Mutating a minibinder against a Zn-ribbon OB-fold protein

A phenylalanine on one of the target's strands stood out in this site, because the starting binder met both its backbone and its ring. The target was a Zn-ribbon domain-containing OB-fold protein from Halobacteria, or possibly one domain of it, and the binder had 94 residues. All structures and binding effects described here came from computational prediction, and none from a laboratory measurement.

Target sequence: MAEPVITETPEGVPRVERTAKRFYDGLEEGVIWGTHCNDCEEHSFPPMTACRSCGSRDIEFTEMSGRGSLQYYSSTMLPSYRFRDEDRMAYGMVQLDEGPYFFTKIEGVDFSSPEAIQEGNEELPVDVVGKPEEVGGSTILVFEVEE

Starting binder: EKIIVEVKKKDGKRRYLYLRYEKDKYINEAVLDIKYGDVWGTMRDKKNGKTLSGFAIPDFAEDAEKLSAKELAKILVKIMEKAIKFYEKAVKKQ

Predicted structure:
Amino acid sequence: MAEPVITETPEGVPRVERTAKRFYDGLEEGVIWGTHCNDCEEHSFPPMTACRSCGSRDIEFTEMSGRGSLQYYSSTMLPSYRFRDEDRMAYGMVQLDEGPYFFTKIEGVDFSSPEAIQEGNEELPVDVVGKPEEVGGSTILVFEVEE
Amino acid sequence: EKIIVEVKKKDGKRRYLYLRYEKDKYINEAVLDIKYGDVWGTMRDKKNGKTLSGFAIPDFAEDAEKLSAKELAKILVKIMEKAIKFYEKAVKKQ
């Protein structure tokens, strides 16, 4: 891994957090915000200031369905305060029905062993639904496999 | 391979860490809220600038405030590398 170049700047808020704030505020209201491009009609997720496909800035926030399909998953241990009681979590790549890919925590898959993960991946894709979930005083988006 | 980190303060404390990670054909960018440990980011194609995937990992560490910017950057790069791998796995099935 290359040595990072690290700087400290005056007090302020990074430019990207405004869309992140809108996204997380939406989850608290039960809304999953993405963006829609008025030039090419593609959706972007998470919400962005420019279209993921054509780069247009003529974009609008739009409510996403929350539905998608799980394309690949595995387990890993990540340092997490809110999930400390869990030794491992499952993570996966979801493709939303609206098109965008999204890497996040997945619930409802068997990750009890390497063999279970391999067998589970062989049955993908499967339907998933994104749901706001309150964890540790904040609301996050979690995708669950739908039976 | 480049790793660029910018740390911003709020109320006299480190609050936000922006990270840009360029490797191979990918550019990953993320913001970490150090107080809550929430990470929000995107992965782009370096050549054409198109966003290939998003990612979000809420609350990745209890002690985020106790970790140096360098330590936080290492954790974020691991998350970004997993996002790259999972994206590649997902698109190869199609």

That phenylalanine was F103. The binder's fifth strand paired with its backbone, while binder residues F55, I57, A83 and F86 gathered around it. Elsewhere, the binder's first strand ran along the target's N-terminal segment. Each mutant was made from the best design so far, called the incumbent, and compared with it.

1. Mutating V to T at position 7, in the binder's first strand, left predicted binding unchanged. Both residues paired with the backbone of target T7 and T9, and the mutant added a hydrogen bond from its own backbone to T9. Valine and threonine are similarly branched and both suit strands, which probably explained the tolerance.

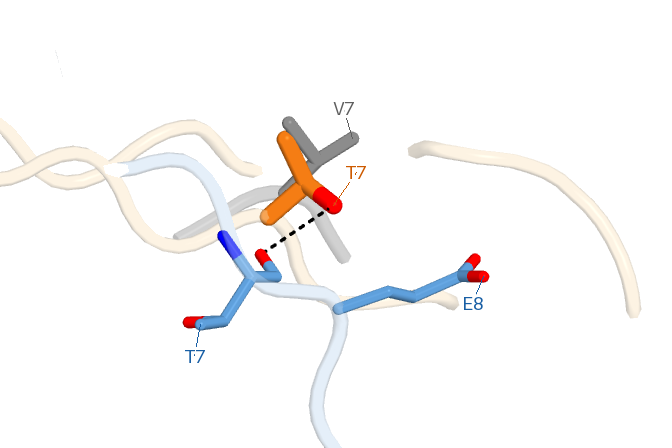
V to T at position 7 is shown near target T7 and E8, with the old side chain gray, the new one orange and target residues blue. These views use one predicted model apiece and draw its polar contacts as dashes; some don't hold up in repeat predictions, and the text doesn't count them.

2. Y to M at position 87, in the second helix, was predicted to destabilize the complex. The tyrosine had rested against target Y101. Methionine reached both Y101 and target M93, but binder V91 lost its contact with Y101. A flat, rigid ring may have organized this patch better than a flexible chain. The tyrosine stayed.

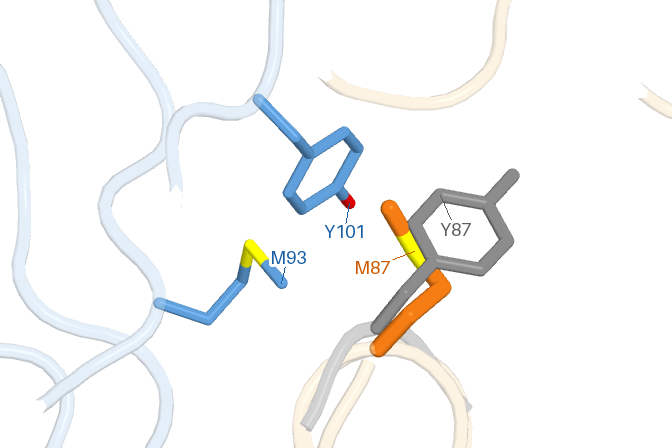
Y to M at position 87 is shown with target M93 and Y101.

3. With E to M at position 6, in the first strand, the modelled interaction was about as strong as before. Either side chain lay against target T9, and binder K8 now touched it too. The glutamate's charge apparently mattered little here.

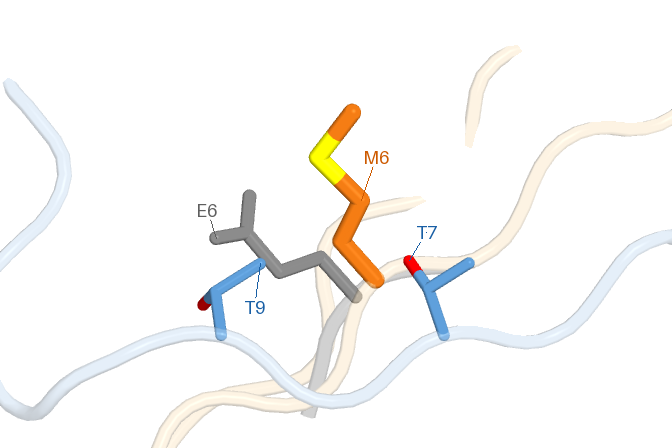
E to M at position 6 is shown with target T7 and T9.

4. The loop mutation Y to S at position 36 had a neutral predicted effect. Tyrosine had only grazed target R82, and serine only grazed target S138. Some contacts came and went elsewhere, but the large ring seemed dispensable at this edge of the interface.

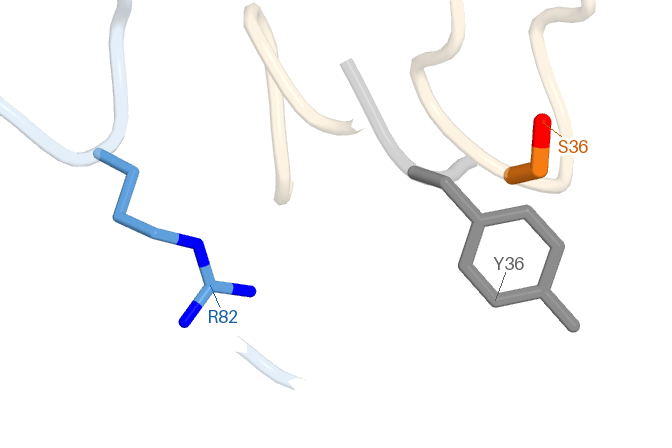
Y to S at position 36 is shown with target R82.

5. D to N at position 38, in the fourth strand, made no real difference to predicted binding. Removing the charge broke a salt bridge with target R82, and asparagine settled against target Y24 instead. Either the bridge contributed little, as is common for exposed ion pairs, or the new contacts compensated.

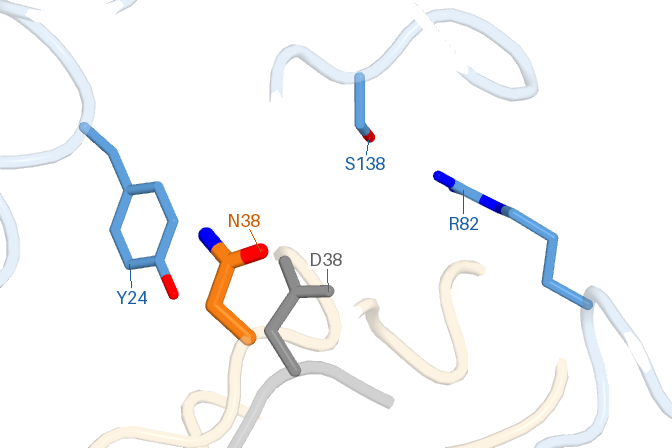
D to N at position 38 is shown with target Y24, R82 and S138.

6. After K to Q at position 10, in the first strand, predicted binding was again unchanged. Lysine might have been expected to attract target E11, but it only skimmed that residue, as did glutamine. The starting design remained the incumbent.

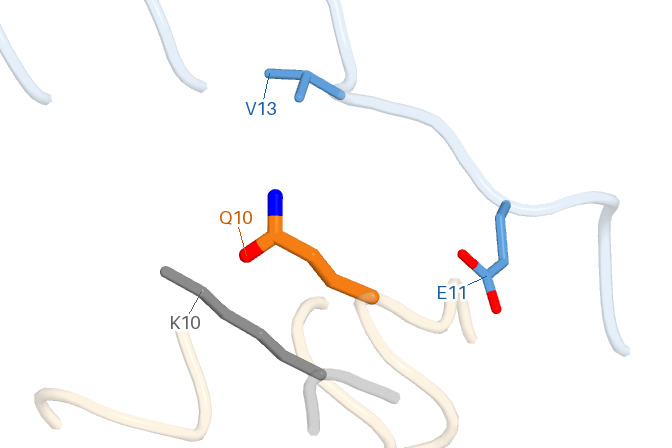
K to Q at position 10 is shown with target E11 and V13.

7. K to R at position 93, late in the second helix, was predicted neither to stabilize nor to destabilize the complex. Lysine had hydrogen-bonded to the backbone of target N121. Arginine kept that bond and also reached the backbones of target Q71 and L124, lying against both residues. Fixing a long, mobile side chain in place may have cost as much as the extra bonds returned.

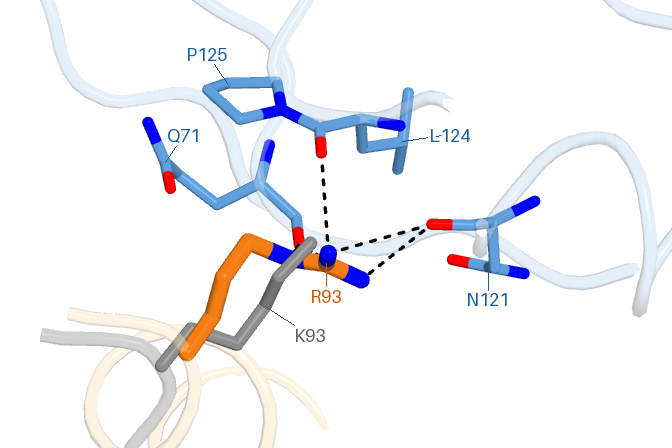
K to R at position 93 is shown with target Q71, N121, L124 and P125.

8. For P to A at position 58, in the fifth strand, the predicted effect was positive. Proline had leaned on target I140, whereas alanine met target Y24. Nearby, binder D38 gained contact with Y24 and binder A56 with target F23, although a few contacts elsewhere were lost. Proline restricts the backbone, so replacing it plausibly let the strand settle against the target's helix. This mutant became the incumbent.

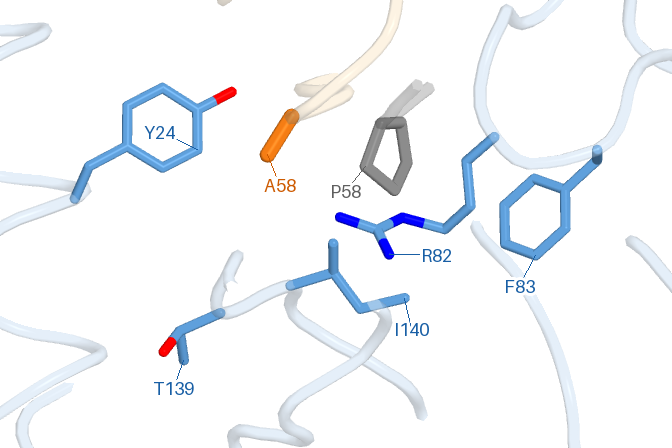
P to A at position 58 is shown with target Y24, R82, F83, T139 and I140.

9. Changing I to E at position 4, in the first strand, left the modelled interaction much as it was. Both residues had only glancing contact with target V5, which probably explained why a charge could replace a hydrophobic side chain without penalty.

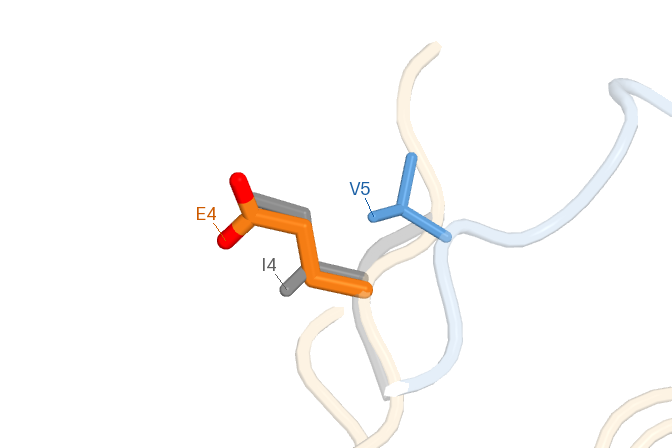
I to E at position 4 is shown with target V5.

10. K to Y at position 8, also in the first strand, had no appreciable predicted effect. Lysine had brushed target T9, G12 and P14, while tyrosine lay firmly against these and V13. Covering more of this loop brought no evident reward, and the lysine was retained.

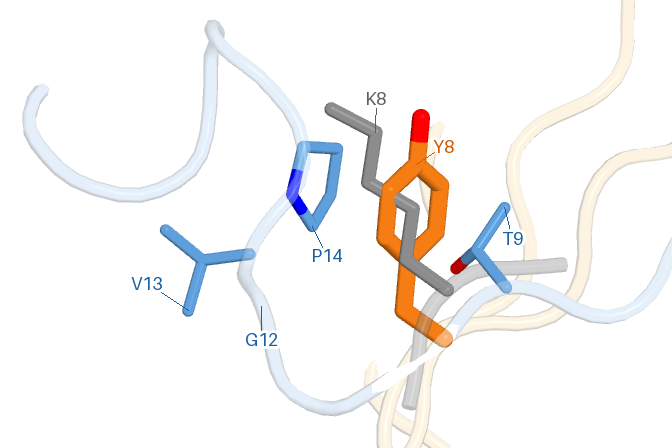
K to Y at position 8 is shown with target T9, G12, V13 and P14.

11. With W to Y at position 40, in the fourth strand, the modelled interaction got stronger. In the incumbent, tryptophan had contacted target V16, A20 and P46. Tyrosine kept these, reached target F23 and P47, and hydrogen-bonded to the P47 backbone. The smaller ring probably fitted this hydrophobic pocket while placing its hydroxyl beside a carbonyl. The mutant, which also carried A58, became the incumbent.

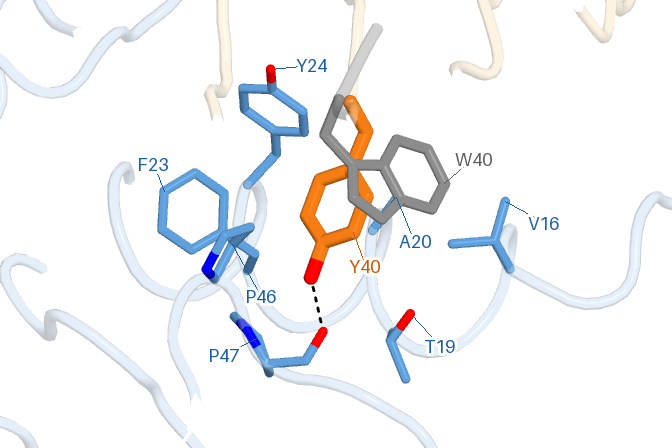
W to Y at position 40 is shown with target V16, T19, A20, F23, Y24, P46 and P47.

12. K to Y at position 8, repeated in the new incumbent, left predicted binding unchanged. Lysine now rested against target G12 and P14, and tyrosine extended the contact to T9 and V13. Meanwhile binder E6 lost touch with T9, so the gains may have been offset.

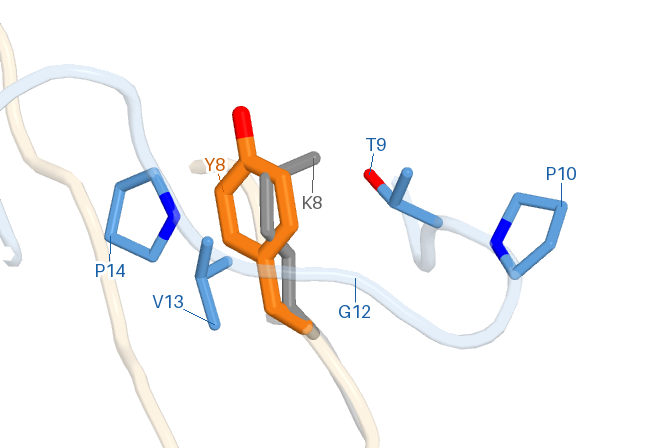
K to Y at position 8 is shown with target T9, P10, G12, V13 and P14.

13. A to K at position 56, in the fifth strand, was predicted to destabilize the complex severely. Alanine had nestled against target F23 and F102. Lysine contacted F102 and Y24 and paired with the F103 backbone, but binder V39 lost its hydrogen bond to Y24, and binder Y40 lost its bond to P47. A long, charged side chain among aromatic rings probably disturbed the neighboring pocket. The alanine stayed.

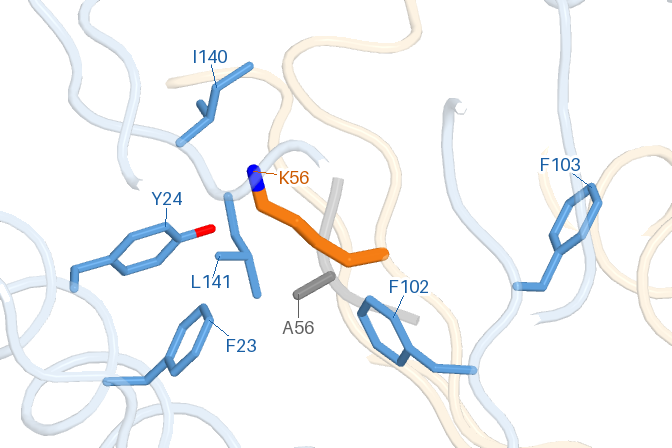
A to K at position 56 is shown with target F23, Y24, F102, F103, I140 and L141.

14. E to G at position 1, the binder's N-terminus, reduced predicted binding. Glutamate had lain against target A2 and hydrogen-bonded to its backbone, while glycine made no lasting contact. Binder I3 and V5 also lost backbone pairing with the target, suggesting that the flexible glycine let the strand fray. Other mutants had lost the bond to A2 without penalty, so fraying seemed the likelier cause. The glutamate was kept.

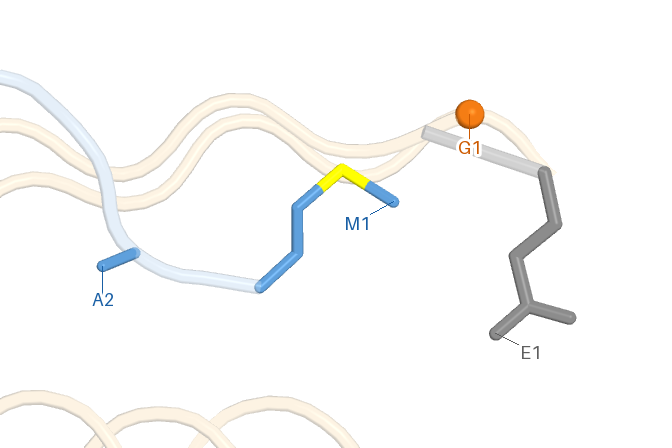
E to G at position 1 is shown with target M1 and A2.

15. The predicted effect of T to S at position 42, in the fourth strand, was negligible. Each residue made only slight contact with target M48, so threonine's methyl group appeared to contribute little.

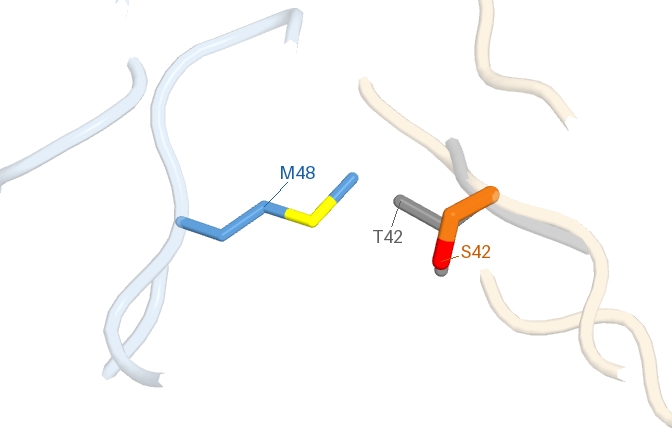
T to S at position 42 is shown with target M48.

16. Under K to M at position 8, predicted binding held steady. Methionine preserved the lysine's contacts with target G12 and P14 and added V13, while nearby hydrogen bonds rearranged. As with tyrosine, broader contact with this loop gave no advantage.

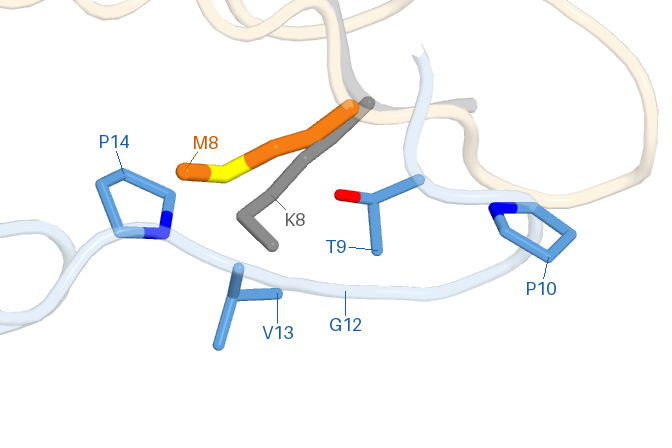
K to M at position 8 is shown with target T9, P10, G12, V13 and P14.

The best design was mutant 11, which combined P to A at position 58 with W to Y at position 40. Its predicted binding was improved over the start, and its interface was modelled with confidence.

Final binder: EKIIVEVKKKDGKRRYLYLRYEKDKYINEAVLDIKYGDVYGTMRDKKNGKTLSGFAIADFAEDAEKLSAKELAKILVKIMEKAIKFYEKAVKKQ

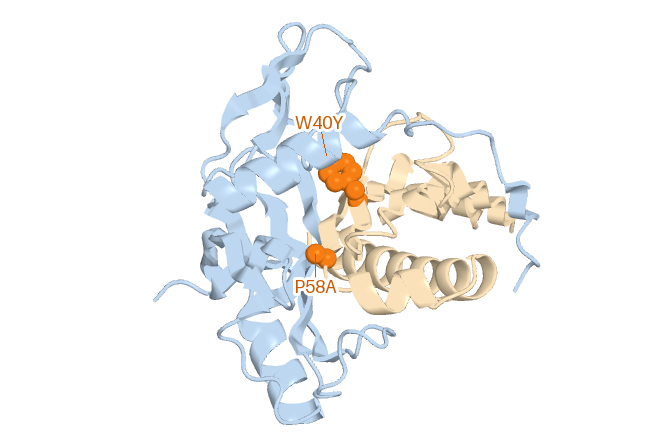
The whole final complex is shown with the target pale blue, the binder pale orange and the side chains that differ from the start as orange spheres.

Overall, the predictions favored a binder that paired strands with the target's N-terminal segment and with target Y101 and F103, supported by well-fitted side chains. At binder position 40 they preferred tyrosine, filling the pocket between the target's helix and P46 and P47 while bonding to the backbone. They favored small alanine over lysine at 56, alanine over proline at 58, and an aromatic ring at 87 against target Y101. Binder F86 lay across a broad patch including target Y72, Y91, M93 and F103, though its importance was never tested by mutation.

Binder positions 4, 6, 7, 8, 10, 36, 38, 42 and 93 accepted the substitutions tried, and extra contacts there brought no predicted gain. The changes to avoid, according to the predictions, were glycine at the start of the first strand, methionine in place of the ring at 87 and, above all, a long charged side chain at 56.